# Side-chain swaps in an antibody Fv against a DUF721 protein

The target was a DUF721 domain-containing protein from a Bacteroidales bacterium.

Target sequence: MKRTEPQSIGEVMRQAIDSLNMREGLDKARAVDAWQKIAGQHLGAACGRPTVRGNMLIIPVDSAALRQELNLRRSSILRDINARVGSEIISEIRFVGTRKPWA

Starting Fv, numbered sequentially along each chain (H: marks heavy, L: light, and target residues have no prefix): VH: EVKLLESGPGLVQPSQTLSLTCTVSGFSSLLDSFSWVRQPPGKGLEWIAAIITLGDTKYNSALKSRLSINRDTSKSQVFLKMNSLQTEDTAIYFCTRGIIIMNKFYWGPGTMVTVSS VL: DIQMTQSPPSLSASLGDKVTITCQASQDTNYQLAWYQQKPGKAPRQLIRYDYIRELGTPSRFSGSGSGRDFSFSISNVASEDIASYYCLQNRPPATFGAGTKLEIK

Backbone model:
């Protein structure tokens, strides 16, 4: 019979952090994929490569007019992304210009 | 509320050109897609043509040589022309509006077109 | 163009049955599959979008499943108001409908 010894609080916390980081990375990749599928071929071609920063999905859009249209629909787009992912790891979308820093 | 209303000639003769108009009320957006779908009597739905988000046009490959879809953004109208009509083109023609990013489409009530001599 | 093979072409069901309709695409539809209901004499109504997401107002007894090229649409607890034709639509332009499935109640 194998006795379970108590792990140190530091060891248990490190294991939990590693598991959360891996899950977050997978969920962020799924959020990027969900955006690309929702946007489709035509709108996707008009947008740059998406990135995730914290809980924010950042999507470059060169056209100012298109950026404004997408910003009007941020809440609906976010809802569909999170429904596809099955979690709410992304809480904000920003559509940004391609010639300006995003941070 | 977005509303769509198709208008057209009703009865046309073979070899003539069909001209259909879809009048769109309500909000207009760069993210709009407009399409035409037809349904011959007793048969299924057939997608015909669209103006896709950002202005590109797409056509059903089997019909492409006879089709032209255009949009007048100032009048909120979408047009379909189909050349060289045949009796097989008899159908109800529907206009649809979609916001492609949301994959959600609104349909007009349709207009009947009969191709008969 | 992407070809959509929908089956069966017709179904006859009793009230309370579960029925399933399938669509197979000739190419990946890339999350762009929808299911439509068309009641006699009416314009089609979208029930399901993005392969399996129900539209607001679609009863939970309607469901979609599948991805890529192979899709199913099910109606559980079939009711008399479900008498209609059902179509899948792949929405990668040029879009294509399946041939349709006519549902009748015995």
């Amino acid at each position: 019979m194998k006795r379970t010894e108590p792990q140190s609080i530091g060891e248990v916390m490190r294991q939990a952090i590693d598991s959360l980081n891996m899950r977050e990375g997978l969920d962020k990749a799924r959020a990027v994929d969900a955006w690309q599928k929702i946007a489709g071929q035509h709108l996707g071609a008009a947008c740059g490569r998406p990135t995730v920063r914290g809980n924010m999905l950042i999507i470059p859009v060169d056209s100012a007019a298109l950026r404004q249209e997408l910003n009007l629909r941020r809440s609906s787009i976010l809802r569909d992304i999170n429904a596809r992912v099955g979690s709410e790891i992304i809480s904000e979308i920003r559509f940004v210009g391609t010639r300006k820093p995003w941070a | 509320e977005v509303k769509l209303l198709e208008s057209g000639p009703g009865l046309v003769q073979p070899s003539q050109t069909l001209s259909l108009t879809c009048t769109v009320s309500g909000f207009s957006s760069l993210l709009d897609s407009f399409s035409w779908v037809r349904q011959p009597p007793g048969k299924g739905l057939e997608w015909i043509a669209a103006i896709i988000t950002l202005g590109d046009t797409k056509y059903n490959s089997a019909l492409k040589s006879r089709l032209s879809i255009n949009r007048d953004t100032s009048k909120s109208q979408v047009f379909l022309k189909m050349n060289s009509l045949q009796t097989e083109d008899t159908a109800i023609y529907f206009c649809t509006r979609g916001i492609i990013i949301m994959n959600k489409f609104y349909w007009g009530p349709g207009t009947m077109v009969t191709v008969s001599s | 163009d992407i070809q959509m093979t929908q089956s069966p072409p017709s179904l006859s069901a009793s009230l309370g049955d579960k029925v399933t309709i399938t669509c197979q695409a000739s190419q990946d539809t890339n999350y762009q599959l929808a299911w439509y209901q068309q009641k006699p004499g009416k314009a089609p109504r979208q029930l399901i979008r993005y392969d399996y997401i129900r539209e607001l107002g679609t009863p939970s007894r309607f469901s979609g499943s599948g991805s890529g090229r192979d899709f199913s649409f099910s109606i559980s607890n079939v009711a008399s108001e479900d008498i209609a034709s059902y179509y899948c639509l792949q929405n990668r332009p040029p879009a294509t409908f399946g041939a349709g499935t006519k549902l009748e109640i015995k």

All structures were computer models, and every effect on binding was predicted from them rather than measured.

1. The first design combined H:S29N in CDR-H1 with L:Y52L in CDR-L2. Neither old residue had assignable contacts, because the starting Fv could not be placed reliably on the target. With these swaps, predicted binding came out about equal to that of the start, which remained the incumbent. The variant had no settled position either, leaving no contacts to interpret.

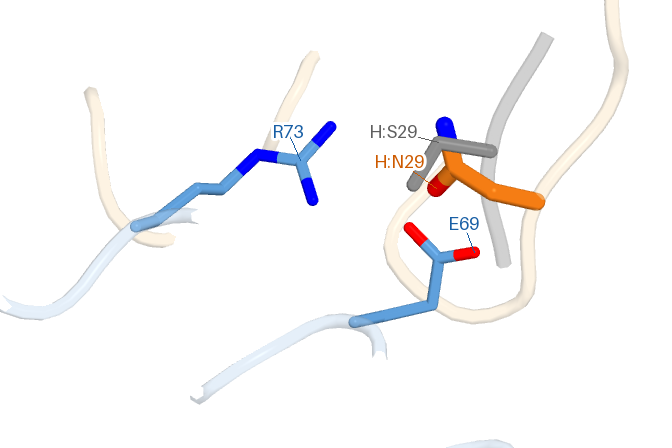
H:S29N with target Glu69 and Arg73, showing the old side chain in gray, the new one in orange and target residues in blue. The close-ups each come from a single predicted structure, whose polar contacts are dashed; the discussion ignores those that don't recur across predictions.

2. H:S29D was paired with H:L54F in CDR-H2, again with no known partners for the old residues. Modelled binding after these swaps was worse than that of the incumbent, and both were dropped. Placement remained uncertain, so the structure could not show whether the added charge or the larger ring was responsible.

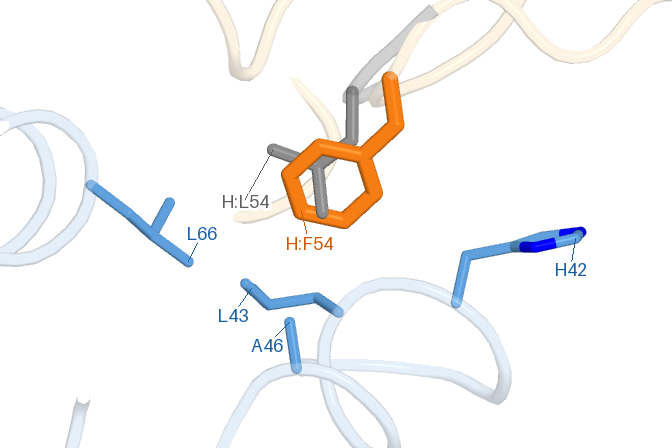
H:L54F with target His42, Leu43, Ala46 and Leu66.

3. H:D32Y in CDR-H1 and L:D51E in CDR-L2 replaced two aspartates whose contacts were likewise undefined. Carrying them, the Fv was predicted to be a far stronger binder, and it became the incumbent. It now had a defined position against the target's helices, where L:Glu51 formed a salt bridge with Arg84 and H:Tyr32 grazed Arg73. Glutamate's longer reach may have helped, as may removing a charge from a loop that met hydrophobic surface, but neither swap was tested alone.

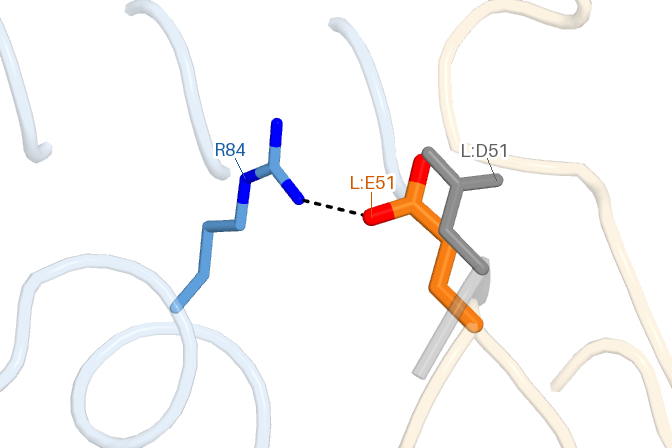
L:D51E with target Arg84.

4. H:I52Y and H:L54F put aromatic rings into CDR-H2, where H:Ile52 had rested on His42 and H:Leu54 on Leu43 and Leu66. Recognition of the target was expected to deteriorate with these swaps, and the incumbent stayed. H:Tyr52 still met His42, H:Phe54 shifted to Ala46, and H:Asp56 gained a hydrogen bond to His42. However, H:Leu31 lost Arg73 and H:Ile101 lost Ala39. The rings may have been too bulky to preserve the fit of the neighbouring loops.

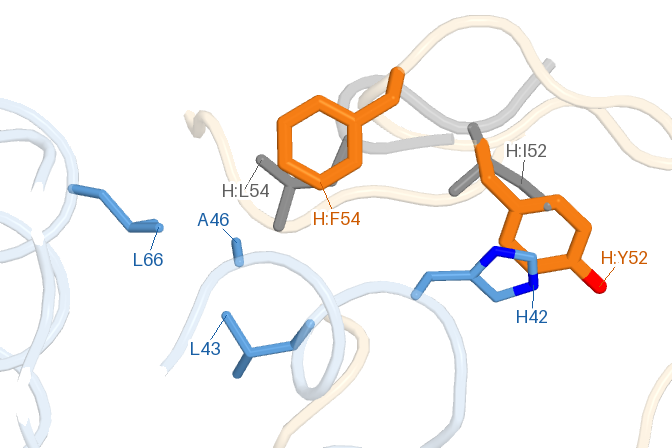
H:I52Y and H:L54F with target His42, Leu43, Ala46 and Leu66.

5. L:R49W replaced a framework arginine that formed a salt bridge with Asp80, and L:P93L replaced a CDR-L3 proline that only brushed His42. Modelled with the target, this variant appeared to be a far weaker binder and was discarded. It no longer docked in a dependable way. Loss of the charge pair was a plausible cause, although removing proline could also have reshaped CDR-L3.

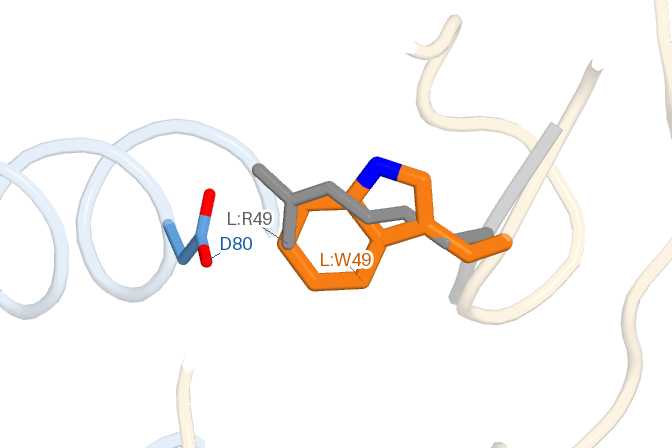
L:R49W with target Asp80, the variant laid onto the earlier design's pose.

6. H:D56L in CDR-H2 came with L:Y31E in CDR-L1. H:Asp56 had made marginal contact with His42, whereas L:Tyr31 had lain against Lys37, Ile38 and Arg84. With this pair, computed binding came out far weaker than for the incumbent, which was retained. No reliable arrangement of the complex emerged. Glutamate might seem suited to a site flanked by lysine and arginine, but it probably could not replace a ring covering Ile38 and the aliphatic stems of those basic residues.

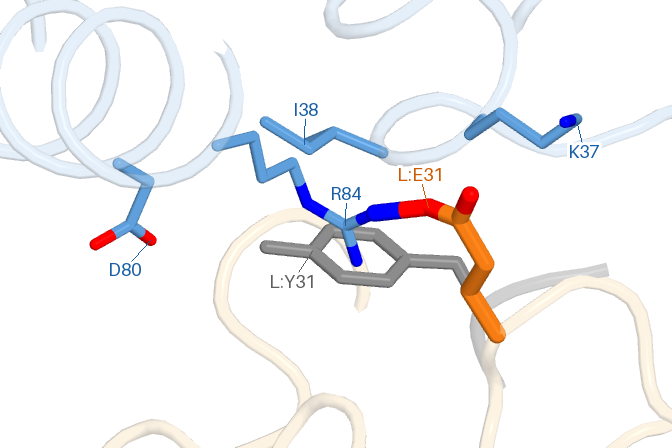
L:Y31E with target Lys37, Ile38, Asp80 and Arg84.

7. L:Y31E, removing the same ring from Lys37, Ile38 and Arg84, was next combined with H:I100V, at a CDR-H3 residue that skimmed Ile38 and Leu43. Predicted binding after these swaps was far worse than that of the incumbent, and neither was kept. The Fv again lost its defined position. The same result with different partner swaps pointed to L:Y31E as the likely cause, without isolating it.

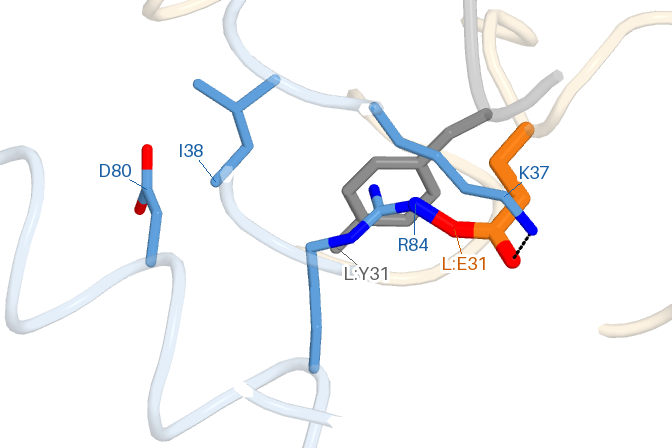
The L:Y31E swap alongside target Lys37, Ile38, Asp80 and Arg84.

8. H:D56P and L:Y31W changed the aspartate at the edge of His42 and the tyrosine lying on Lys37, Ile38 and Arg84. Carrying both, the Fv was a stronger binder in the prediction and became the incumbent. H:Pro56 settled against His42, while L:Trp31 kept the tyrosine's partners and added Asp80. L:Ile53 gained Asp80 and Ala83, although H:Ile101 lost Ala39 and L:Tyr52 lost its hydrogen bond to the Ala83 backbone. The broader indole may have covered its patch better, and proline may have steadied CDR-H2.

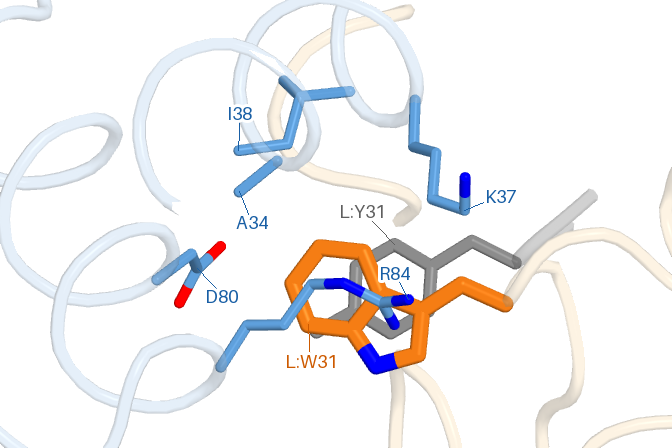
L:Y31W with target Ala34, Lys37, Ile38, Asp80 and Arg84.

9. H:G55E altered a CDR-H2 glycine that scarcely reached His42, and H:I101L a CDR-H3 isoleucine set against Ile38, Arg73 and Ile77. Recognition was predicted to deteriorate with these swaps, so the incumbent stood. H:Glu55 met His42, and H:Leu101 touched Trp35, Ile38, Ala39, Leu43 and Ile77. Gains elsewhere included a renewed salt bridge from L:Glu51 to Arg84, but H:Leu30 lost Leu66, H:Leu31 lost Arg73, and L:Asn30 lost its hydrogen bond to Lys37. Wider local contact may have come at the expense of the surrounding loops.

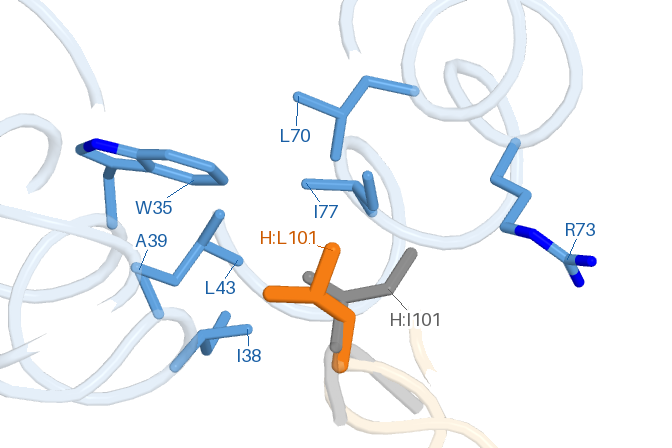
H:I101L with target Trp35, Ile38, Ala39, Leu43, Leu70, Arg73 and Ile77.

10. H:L31T shortened a CDR-H1 leucine that contacted Leu43, Leu66, Glu69, Leu70 and Arg73, while L:Y52G removed a ring that grazed Ala83 and Arg84. The modelled variant seemed about as good a binder as the incumbent and did not replace it. H:Thr31 only brushed Leu43, Leu66, Glu69 and Leu70, and L:Gly52 had no lasting contact. New packing of H:Ile101 on Leu43 and of H:Met102 on Arg73 and Ser76 may have compensated.

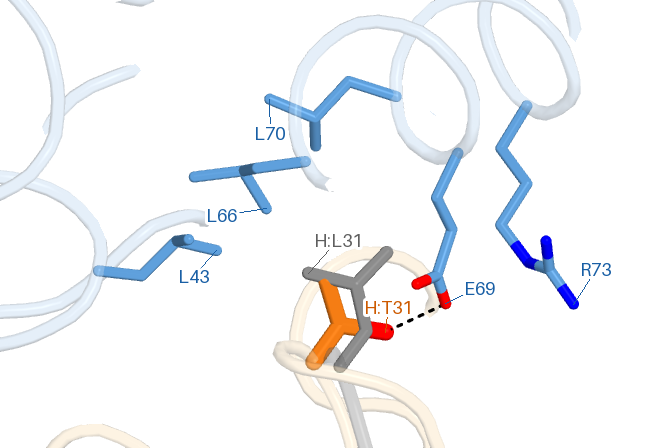
H:L31T with target Leu43, Leu66, Glu69, Leu70 and Arg73.

11. H:G55V and H:I101V put valine in place of the glycine near His42 and the isoleucine on Ile38, Arg73 and Ile77. With these swaps, predicted binding came out stronger, and the design became the incumbent. H:Val55 leaned on His42, and H:Val101 kept the isoleucine's partners while adding Trp35 and Leu70. H:Leu31 lost Arg73, but H:Ile99 and H:Met102 took it up, the latter also reaching Ser76. A smaller branched residue may have let CDR-H3 sit closer, though the added packing on His42 could equally have mattered.

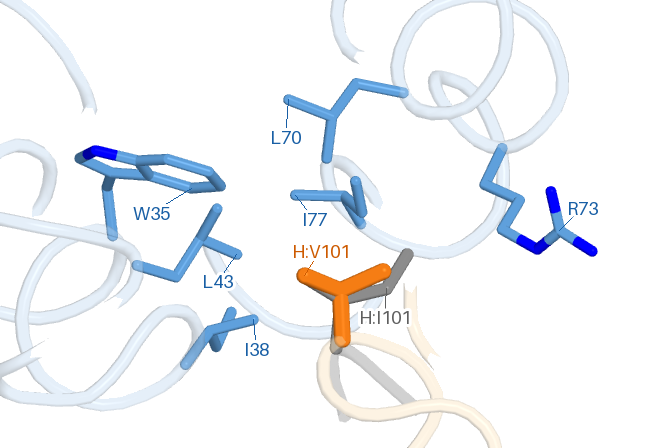
H:I101V with target Trp35, Ile38, Leu43, Leu70, Arg73 and Ile77.

12. H:L54I changed a leucine now lying on His42 and Leu43, and L:W31Y changed the tryptophan on Lys37, Ile38, Asp80 and Arg84. Computed binding after these swaps was far worse than that of the incumbent, and both were rejected. H:Ile54 held only Leu43, and L:Tyr31 did not reach Asp80. Despite some gains elsewhere, H:Pro56 lost His42, H:Val101 lost Leu70 and H:Met102 lost Arg73. Two chemically conservative swaps had apparently loosened several loops together.

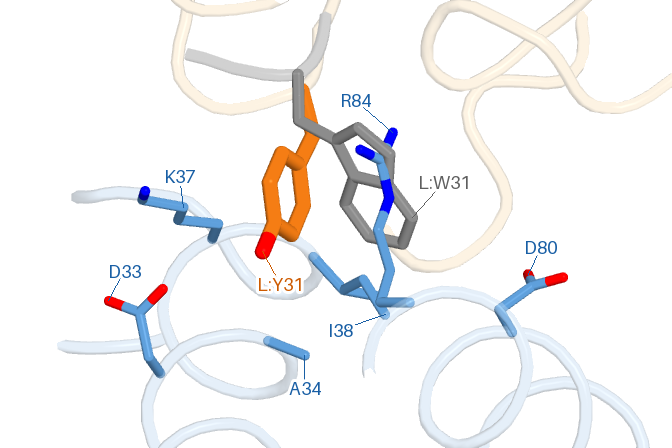
L:W31Y with target Asp33, Ala34, Lys37, Ile38, Asp80 and Arg84.

13. H:L31F enlarged the leucine on Leu43, Leu66, Glu69 and Leu70, and L:R49S replaced the arginine paired with Asp80. Carrying these, the Fv was predicted to be a far weaker binder, and the incumbent remained. L:Ser49 made no persistent contact, and H:Phe31 sat on Ala65, Leu66 and Glu69. H:Leu30 lost Ala65 and its backbone hydrogen bond to Glu69, while H:Pro56 left His42. Both the missing salt bridge and a displaced CDR-H1 could have contributed.

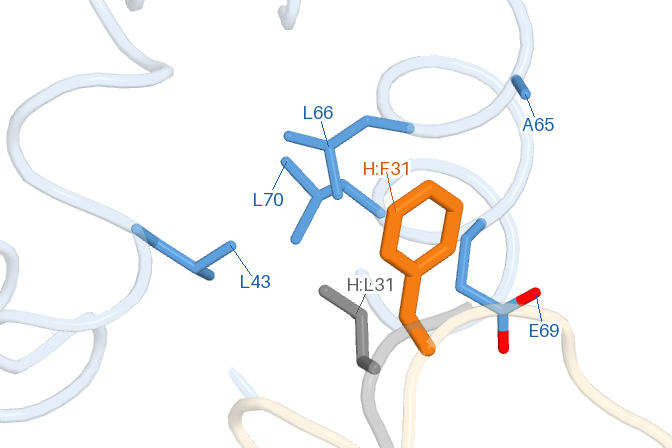
H:L31F with target Leu43, Ala65, Leu66, Glu69 and Leu70.

14. H:P56S replaced the proline on His42, and H:M102F the CDR-H3 methionine on Arg73 and Ser76. Recognition was expected to deteriorate under these swaps, which were not carried forward. H:Ser56 made no stable contact, although H:Ile52 and H:Ile100 picked up His42. H:Phe102 kept the methionine's partners and added Ile77, but H:Ile99 lost Arg73 and H:Val101 lost Leu70. The rigid phenyl ring may have shifted CDR-H3, or serine may have left CDR-H2 too flexible.

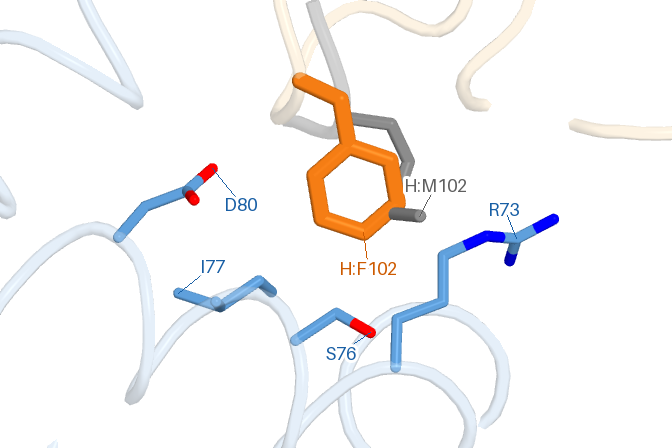
H:M102F with target Arg73, Ser76, Ile77 and Asp80.

15. L:Y50D and L:Y52F changed two CDR-L2 tyrosines, the first resting on Ile38 and Asp80, the second just touching Ala83 and Arg84. In the modelled complex, this variant looked a far weaker binder, and it was set aside. L:Asp50 formed a salt bridge and a backbone hydrogen bond with Arg84 but lay close to the like-charged Asp80. L:Phe52 packed against Ala83 and Arg84. L:Asn30 and L:Gln32 lost their hydrogen bonds to Lys37, and L:Trp31 lost Ile38. Repulsion and lost aromatic packing probably outweighed the new charge pair.

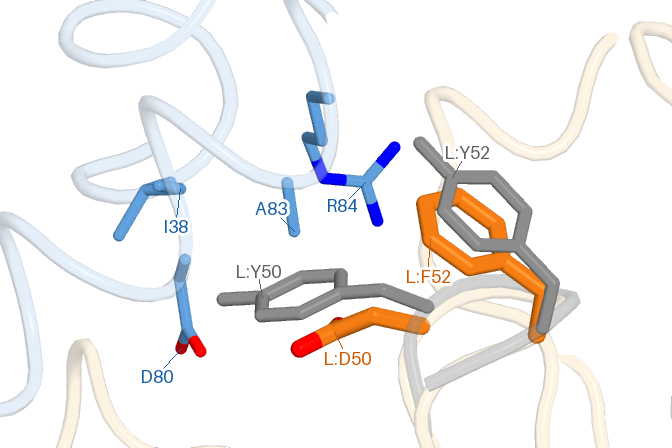
L:Y50D and L:Y52F with target Ile38, Asp80, Ala83 and Arg84.

16. H:V101T introduced a hydroxyl where valine sat among Trp35, Ile38, Leu70, Arg73 and Ile77, and L:R49G removed the side chain bridging to Asp80. With these swaps, predicted binding came out far weaker than for the incumbent, which was kept. The variant could not be positioned with confidence. Threonine resembles valine in shape, but its hydroxyl was probably costly in a largely nonpolar site, and losing the arginine offered another explanation.

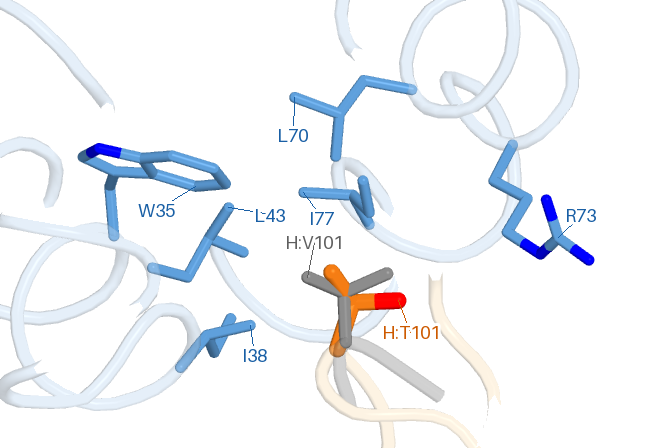
H:V101T with target Trp35, Ile38, Leu43, Leu70, Arg73 and Ile77.

The best overall was design 11, which carried H:D32Y, H:G55V, H:D56P, H:I101V, L:Y31W and L:D51E. It was predicted to bind far better than the start, with a confidently modelled interface.

Final sequence: VH: EVKLLESGPGLVQPSQTLSLTCTVSGFSSLLYSFSWVRQPPGKGLEWIAAIITLVPTKYNSALKSRLSINRDTSKSQVFLKMNSLQTEDTAIYFCTRGIIVMNKFYWGPGTMVTVSS VL: DIQMTQSPPSLSASLGDKVTITCQASQDTNWQLAWYQQKPGKAPRQLIRYEYIRELGTPSRFSGSGSGRDFSFSISNVASEDIASYYCLQNRPPATFGAGTKLEIK

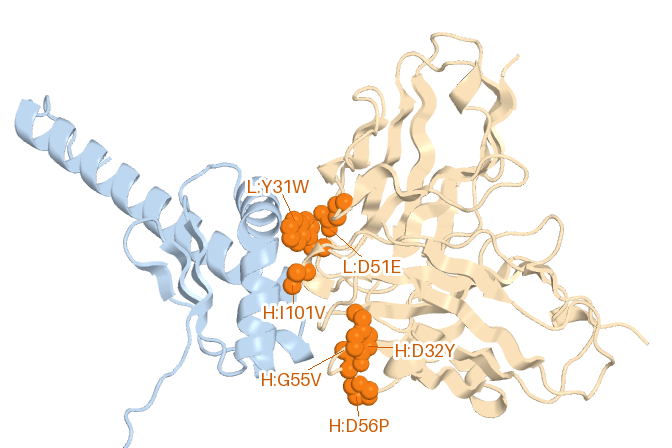
The whole final complex, with the target in pale blue, the binder in pale orange and side chains that differ from the start as orange spheres.

No swap was tested alone, so the preferences at individual positions remained inferences. On the heavy chain, the predictions favored compact nonpolar side chains against the target's helices. H:Val101 sat among Trp35, Ile38, Leu70 and Ile77, flanked by H:Ile99 and a flexible H:Met102 on Arg73, while H:Leu54, H:Val55 and H:Pro56 gathered around His42. H:Ser29 and the H:Leu30 backbone hydrogen-bonded to Glu69, and H:Leu31 covered the nearby leucines, although threonine was tolerated there.

On the light chain, the predictions favored aromatic rings over Ile38 and Asp80, from L:Trp31 and L:Tyr50, with L:Ile53 beside them and polar L:Asn30 and L:Gln32 bonding to Lys37. They also favored the positive charge of L:Arg49 opposite Asp80, as every design that replaced it fared far worse. L:Tyr52 seemed dispensable, and the L:Glu51 salt bridge was not a steady feature of the final interface.

The predictions argued against acids at L:31 or L:50, leucine or a polar residue at H:101, and phenylalanine at H:31, H:54 or H:102. They also argued against gaining contacts in one loop by unseating its neighbours.